# Shaping a minibinder for an antibiotic biosynthesis monooxygenase family protein

The target is an antibiotic biosynthesis monooxygenase family protein from Alphaproteobacteria, and the sequence used here may be just one domain of it.

Target sequence: MRLLSRNMNAYRLQEREMTASKQSIFRVDKFSVPAGSRDPFLAKIRETHALLDGAEGCLQNIVLEQKDGTSRYNVVTIVEWRDAEAYERAKQAAQVRHAAGGFDPKAMFATLDIEADLGNYQLL

The starting design is a minibinder of 81 residues: MEDIEKMSLAELVREIFRLLKEHDIKYEKVPPDEQEGDEDGDRISHNLRKGEVYPFIRDKSKSVEENARALLESIREIIAQ

Modelled complex:
């Protein structure tokens, strides 16, 4: 009885952890970055993504450069948010920062000739 | 008053964003149903001067840096009006 009860508690904790992980929102941004735009774009990406490492609900923050393959996207960023509420709070905070700092991502993409494919994903 | 020809792409981007913010100017792509000619155009609009929209046509034969210089020049001309 006592051993069985501890096993049932372990299963419940494991189930809750799996359920929480399935609530994650993955923001996946893919960029086609011309060679001449690489340095100023990556400098901006490093700046904006550094702010996410301490953000509430940010579980992963990954910036990737294409190694090989046929994709037209040579830079990919992946940020995992604990749940939709964490993602929405982060999105709101970024919008406020962009407005206060005069930063318009669409103007940057146009200026640097960058194509962007922006999306949110969840675990299957 | 800066020499645009000497600015790096990073400096050009920084100055463009500074002016867009300072003068409340938007830089955006023109919707497909409003485009004229063979090239995609961009639109520069000044929120404080309603109804003023200025085209900016990116030259695909030129580098990103060369087009950024042309964009900065266009923004400065709009501001100087």
């Amino acid at each position: 009885m006592r051993l069985l009860s501890r096993n049932m508690n372990a299963y419940r904790l494991q189930e809750r952890e799996m359920t929480a992980s399935k609530q994650s929102i993955f923001r996946v941004d893919k960029f086609s970055v011309p060679a001449g735009s690489r340095d100023p774009f990556l400098a901006k990406i490093r700046e904006t993504h550094a702010l996410l490492d301490g953000a509430e609900g940010c579980l992963q923050n990954i910036v990737l450069e294409q190694k090989d393959g046929t994709s037209r996207y040579n830079v990919v960023t992946i940020v995992e948010w604990r749940d939709a509420e964490a993602y929405e709070r982060a999105k709101q905070a970024a919008q406020v920062r962009h407005a206060a700092g005069g930063f318009d991502p669409k103007a940057m993409f146009a200026t640097l000739d960058i194509e962007a494919d922006l999306g949110n994903y969840q675990l299957l | 008053m800066e020499d645009i020809e000497k600015m790096s792409l990073a400096e050009l981007v920084r100055e463009i964003f500074r002016l867009l913010k300072e003068h409340d100017i938007k830089y955006e792509k023109v919707p497909p149903d409003e485009q004229e000619g063979d090239e995609d155009g961009d639109r520069i609009s000044h929120n404080l001067r309603k109804g003023e929209v200025y085209p900016f046509i990116r030259d695909k034969s030129k580098s990103v840096e060369e087009n950024a210089r042309a964009l900065l020049e266009s923004i400065r001309e709009i501001i100087a009006q």

The site centers on the target helix running from K106 to L112, its flanking loops, and a neighboring patch around P34 and P40. The binder faces it with L9, V13, F17 and K21 from its first helix, Y27 from its first strand, R58 from a loop and V64 from its second helix.

All structures and binding effects described here are computed predictions, not experimental findings. Each step is compared with the parent sequence, meaning the best design so far.

## 1. Positions 13 and 71

We begin with V to E at position 13 and L to Q at position 71, a pair predicted to reduce affinity. In the parent, V13 packs against target L112 and L71 grazes target T111. The variant has no reliable pose. Making these nonpolar side chains polar could disturb the interface or the binder's own core, and we cannot separate their effects.

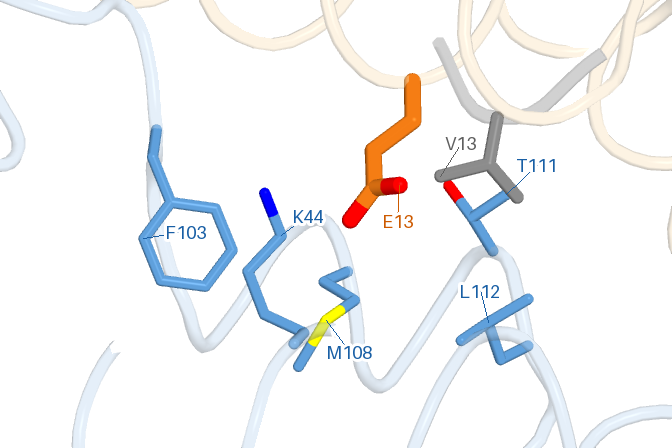
V to E at position 13 near target M108, T111 and L112, with the old side chain gray, the new one orange and target residues blue. In every panel, a dashed line is a polar contact in that particular model; the text follows the consensus of the predictions, so the two can differ.

## 2. Positions 9 and 21

Following L to Y at position 9 and K to Y at position 21, the target is expected to be bound less well. Binder L9 normally rests on target P40 and L112, and K21 on target G101 and G102. The variant cannot be placed with confidence. Tyrosine may be too bulky for leucine's place, though either substitution could be responsible.

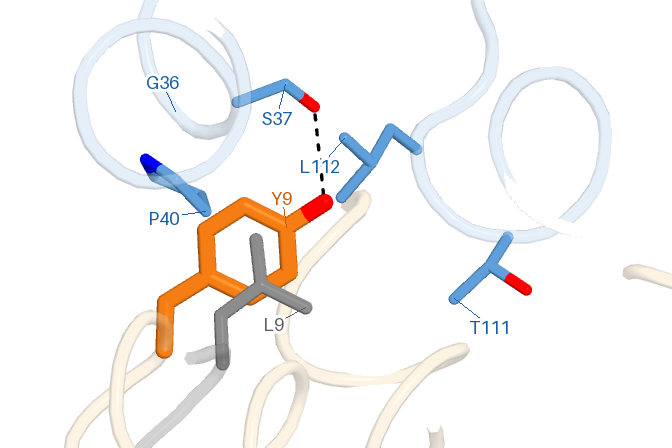
L to Y at position 9, with target S37, P40 and L112.

## 3. Position 52

The substitution E to K at position 52 is judged neutral for predicted binding. Neither side chain keeps steady contact with the target, which probably explains why this loop tolerates a charge reversal. The parent sequence stays.

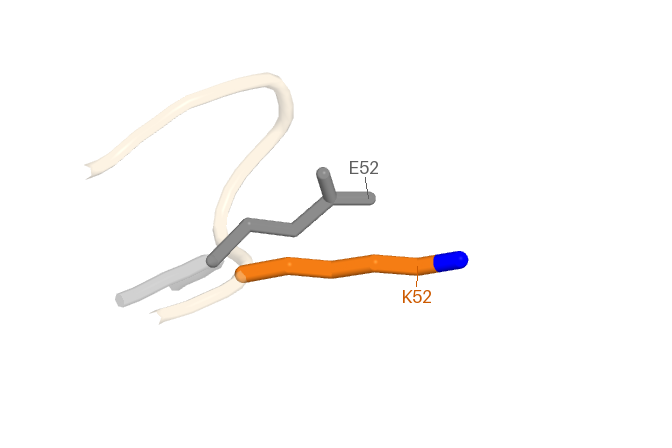
E to K at position 52, with the old binder laid onto the new pose and no target residue near enough to draw.

## 4. Positions 13 and 21

Together, V to K at position 13 and K to R at position 21 lower the predicted affinity. Their former contacts, with target L112 and the target glycines respectively, give way to an uncertain pose. Lysine to arginine is chemically mild, so a charge beside L112 is the likelier problem. That agrees with step 1, although neither step isolates position 13.

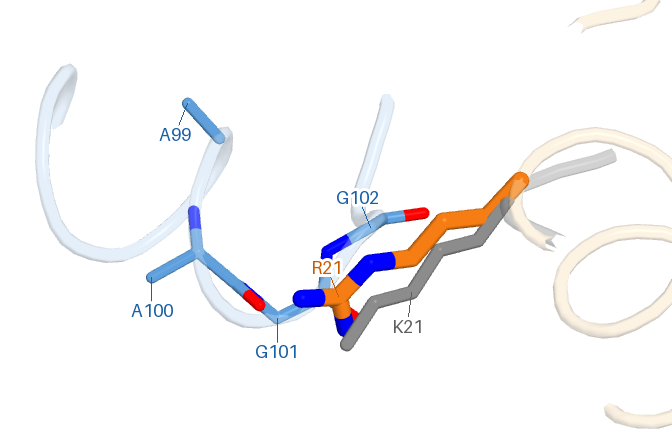
K to R at position 21, laid onto the earlier pose near target A99 to G102.

## 5. Position 58

With R to E at position 58, the target is predicted to be held more weakly. Binder R58 donates a hydrogen bond to the backbone of target A110, and the variant has no dependable pose. Glutamate cannot donate that bond, and its charge may be unwelcome near target D113.

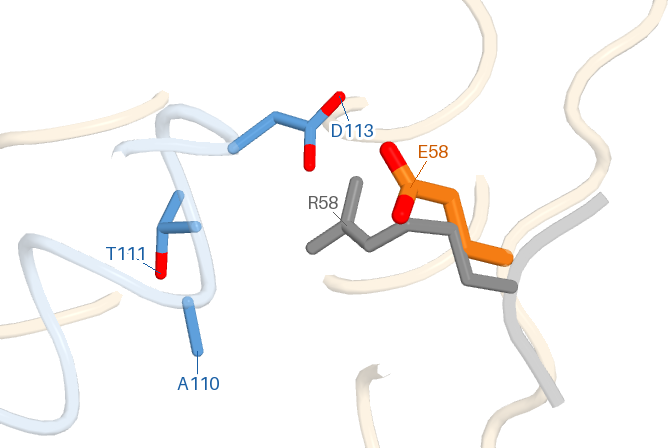
R to E at position 58, laid onto the earlier pose beside target A110, T111 and D113.

## 6. Positions 58 and 64

Combining R to N at position 58 with V to F at position 64 destabilizes the modelled binding. The parent's hydrogen bond to target A110 and its V64 packing on target P34 and L112 are both at stake, and no convincing pose emerges. Asparagine may be too short, phenylalanine too large, or both.

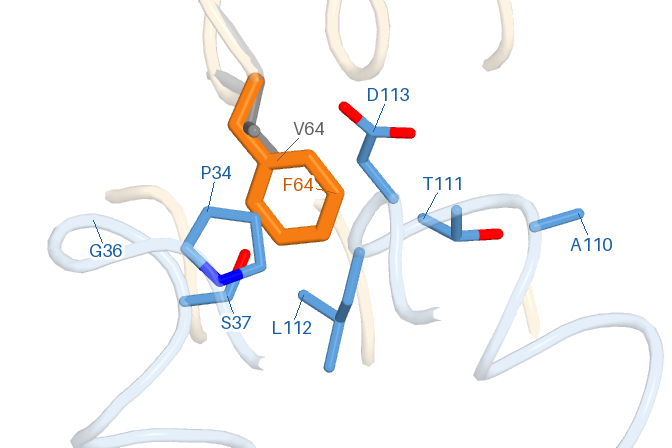
V to F at position 64, laid onto the earlier pose near target P34, L112 and D113.

## 7. Position 58

On its own, R to A at position 58 is predicted to reduce affinity, again leaving the pose unresolved. Alanine removes the hydrogen bond to target A110 without adding bulk or negative charge. This suggests that arginine itself contributes, and that repulsion need not be the whole explanation for step 5.

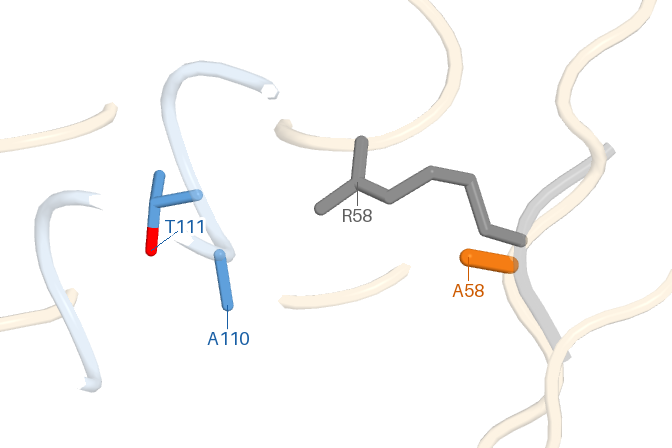
R to A at position 58, laid onto the earlier pose beside target A110 and T111.

## 8. Position 27

After Y to E at position 27, we expect weaker binding than with the parent sequence. Binder Y27 covers target A107 and A110, while the glutamate variant finds no trustworthy placement. These alanines offer a shallow, nonpolar surface that plausibly suits a ring better than a carboxylate.

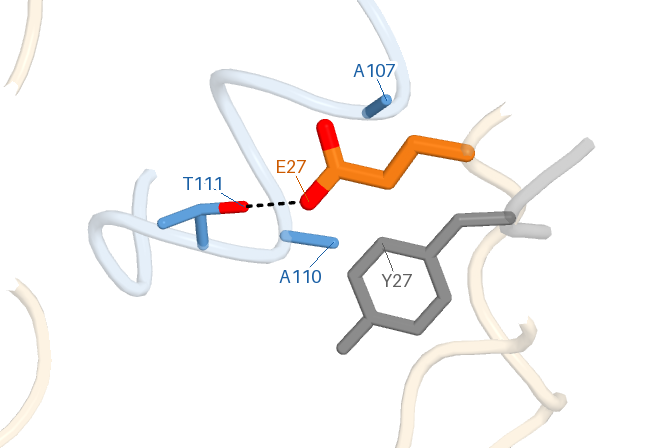
Y to E at position 27, with target A107, A110 and T111.

## 9. Position 9

The substitution L to K at position 9 is destabilizing for predicted binding. Leucine packs on target P40 and L112, and with lysine the pose becomes uncertain. Neither target side chain can compensate a charge. Together with step 2, this suggests a preference for a moderately sized hydrophobic residue.

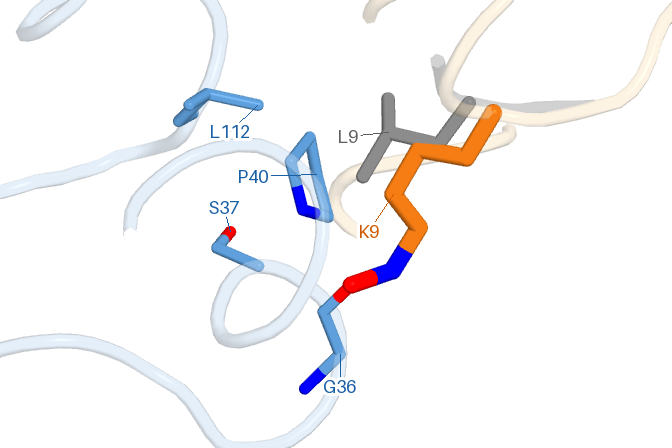
L to K at position 9, with target G36, S37, P40 and L112.

## 10. Positions 27 and 71

Pairing Y to E at position 27 with L to M at position 71 lowers computed affinity. The ring over target A107 and A110 is gone, the light contact with target T111 is altered, and no firm pose results. Glutamate alone was harmful in step 8, so we learn only that methionine does not rescue it.

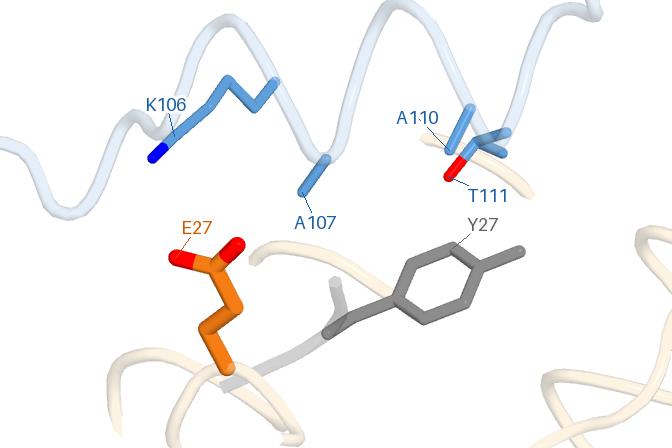
Y to E at position 27, laid onto the earlier pose near target K106, A107, A110 and T111.

## 11. Position 21

Following K to F at position 21, the target is predicted to be bound more tightly. Where lysine lay against target G101 and G102, phenylalanine packs on G102, and binder Y27 gains contact with target T111. Glycine leaves its backbone exposed, so a flat ring may settle there better than a flexible, charged chain. This variant becomes the parent sequence.

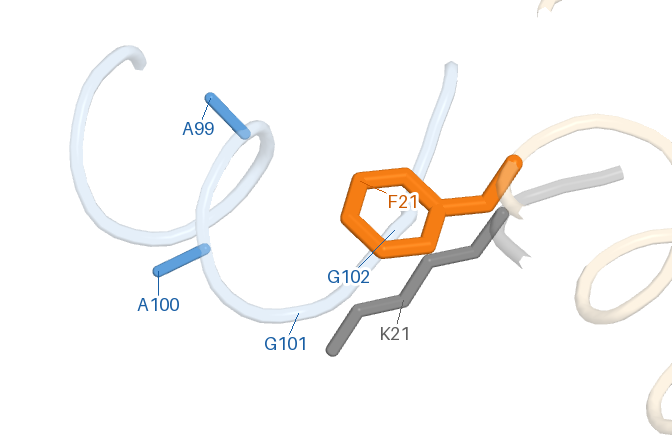
K to F at position 21, with target A99 to G102.

## 12. Position 42

The verdict on D to V at position 42, in the binder's second strand, is strong destabilization of predicted binding. Aspartate only brushes target A110, whereas valine packs against it, and binder F21 adds contacts with target A100 and G101. These gains do not explain the loss, a reminder that more contact need not mean a better design. We keep D42.

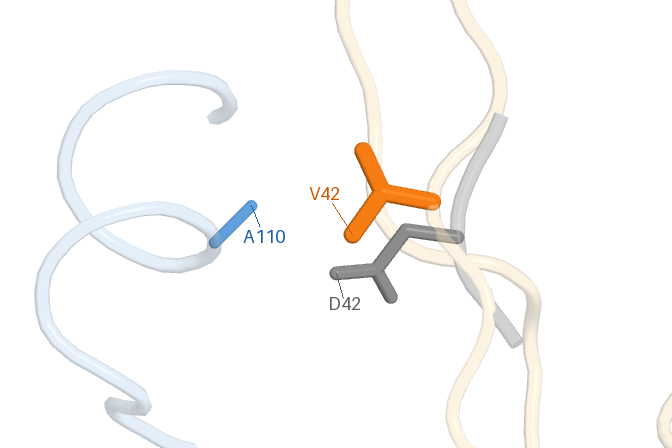
D to V at position 42, beside target A110.

## 13. Position 28

Changing E to K at position 28 sharply reduces predicted affinity. Glutamate makes only slight contact with target A110, yet the lysine variant cannot be docked reliably. So light a contact hardly accounts for the effect, but repulsion from nearby target K106 might.

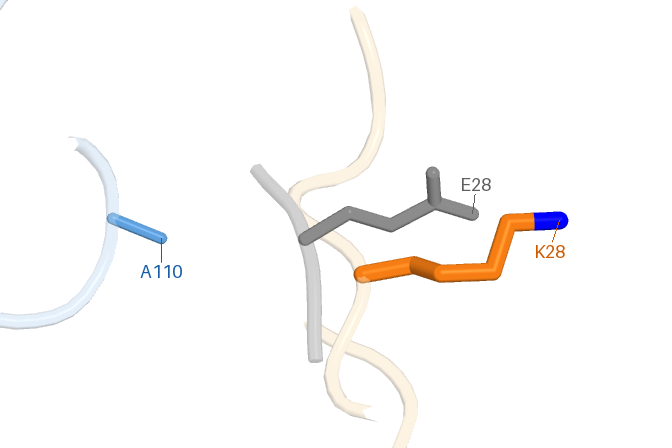
E to K at position 28, beside target A110.

## 14. Positions 40 and 42

With D to R at position 40 and D to N at position 42, the target is expected to be bound better. Binder position 40 has no lasting target contact before or after, and N42 skims target A110 as aspartate did. Binder R58, however, trades its hydrogen bond to target A110 for a salt bridge with target D113. Making this region less negative may favor that pairing, though neither substitution can be credited alone. Both enter the parent sequence.

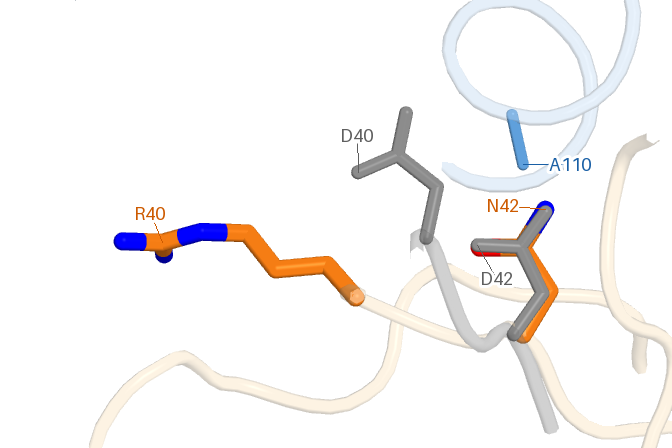
D to N at position 42 and D to R at position 40, with target A110.

## 15. Positions 21 and 26

Introducing F to W at position 21 and K to D at position 26 stabilizes the modelled binding. Tryptophan keeps the contact with target G102, and binder Y27 picks up packing on target A107. Position 26, previously without a steady partner, now puts a negative charge near target D104, which would ordinarily be unfavorable. The broader ring may outweigh that cost, but the pair is not tested separately. Both are carried forward.

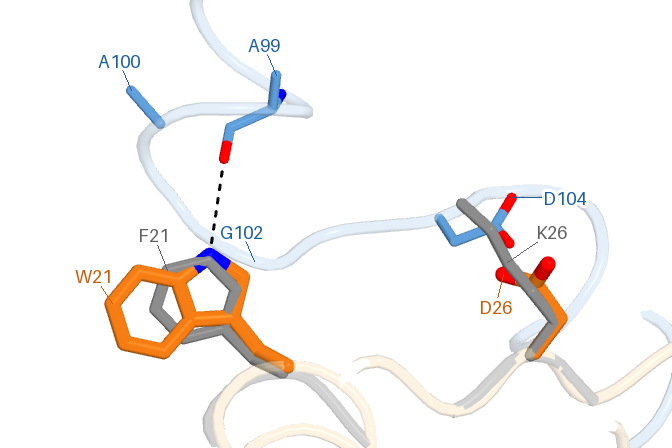
F to W at position 21 and K to D at position 26, with target A99, A100, G102 and D104.

## 16. Positions 17 and 29

The combination of F to N at position 17 and K to R at position 29 is predicted to reduce affinity. Binder F17 packs on target F103, A107 and M108. Asparagine retains only F103 and adds a hydrogen bond to the backbone of target D104.

Binder K29 packs on target A110 and hydrogen-bonds to the backbone of target I114. Arginine keeps the packing and gives up that bond, but touches target E115 and forms a salt bridge with target D113. Elsewhere, binder V13 gains target L112 while Y27 loses target T111. The new polar contacts may not repay the lost hydrophobic packing, but either substitution could be costly. Neither is kept.

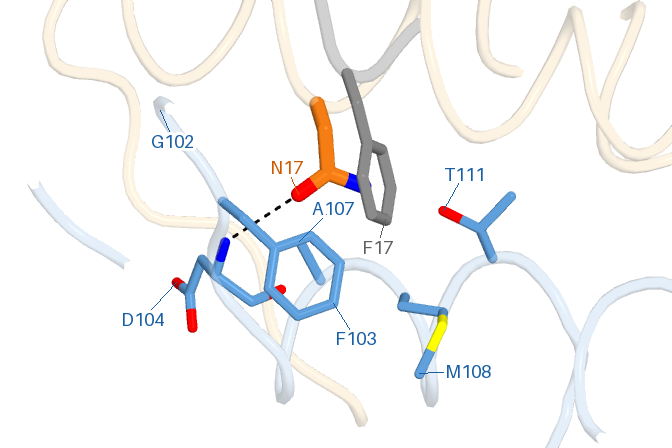
F to N at position 17, with target F103, D104, A107 and M108.

## 17. Positions 21 and 27

After W to F at position 21 and Y to I at position 27, the target is predicted to be held less firmly. Binder F21 leaves target G102 and merely grazes target A99. Isoleucine still packs on target A107 and A110, but loses tyrosine's contact with T111 and the backbone-to-backbone hydrogen bond with A107.

Binder V13 gains target L112, and K29 gains target F109 and a salt bridge with D113, apparently without compensating. The smaller side chains may cover this shallow surface less well, so we retain W21 and Y27.

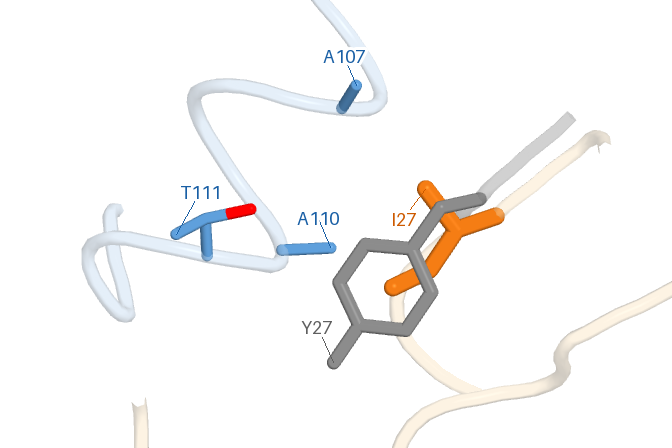
Y to I at position 27, with target A107, A110 and T111.

## 18. Positions 14 and 29

Making R to D at position 14 along with K to R at position 29 greatly destabilizes predicted binding. Binder position 14 has no persistent target contact in either form. R29 keeps lysine's contacts with target A110 and I114 and adds a hydrogen bond to the backbone of target F109, while binder R58 gains bonds to the backbone of target A110 and T111.

The contacts leave the loss unexplained. Aspartate may weaken the binder's first helix, but R29 also appears in step 16 and cannot be cleared.

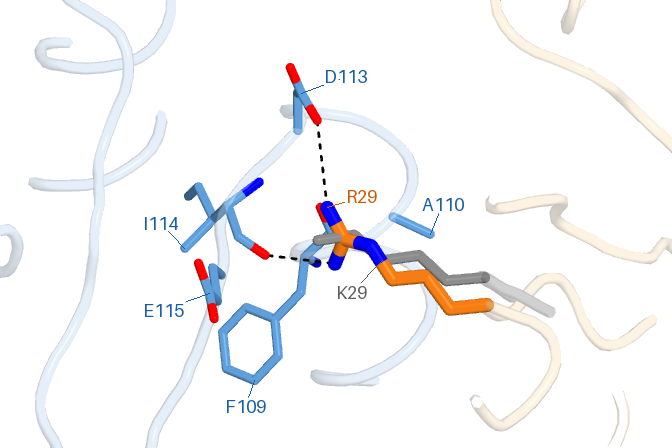
K to R at position 29, with target F109, A110, D113, I114 and E115.

## The resulting design

The best design overall comes from step 15: MEDIEKMSLAELVREIFRLLWEHDIDYEKVPPDEQEGDERGNRISHNLRKGEVYPFIRDKSKSVEENARALLESIREIIAQ

It differs from the start by K to W at position 21, K to D at position 26, D to R at position 40 and D to N at position 42. It is predicted to bind far better, and its interface is modelled with confidence.

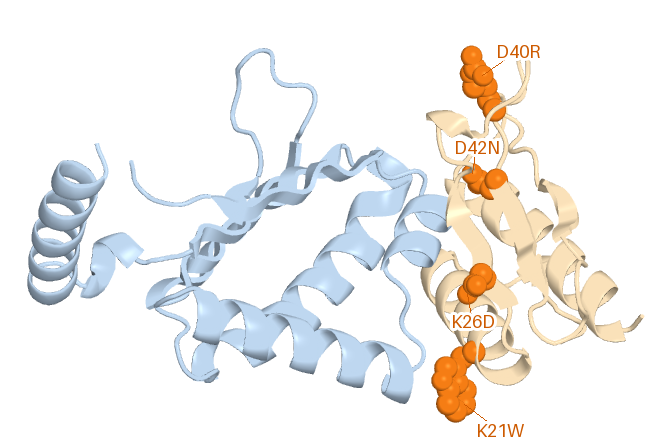
The whole final complex, with the target pale blue, the binder pale orange and side chains that differ from the start as orange spheres.

## What this target wants

The predictions favor a hydrophobic center, with binder L9 on target P40 and L112, V64 on target P34 and L112, and F17 on target F103, A107 and M108. They favor an aromatic ring at binder position 21 over target G102, and tyrosine at 27 across target A107, A110 and T111.

Around that center, the preferred model pairs binder R58 with target D113 and binder E28 with target K106, while binder K29 bonds to the backbone of target I114. Binder R40 and N42 are supported only as a pair, and D26 only alongside W21.

The clearest things to avoid in the binder are lysine at 9 or 28, glutamate at 27, valine at 42 and loss of arginine at 58. Charges at 13, asparagine at 17, arginine at 29 and aspartate at 14 also look unfavorable, though that evidence comes only from paired substitutions.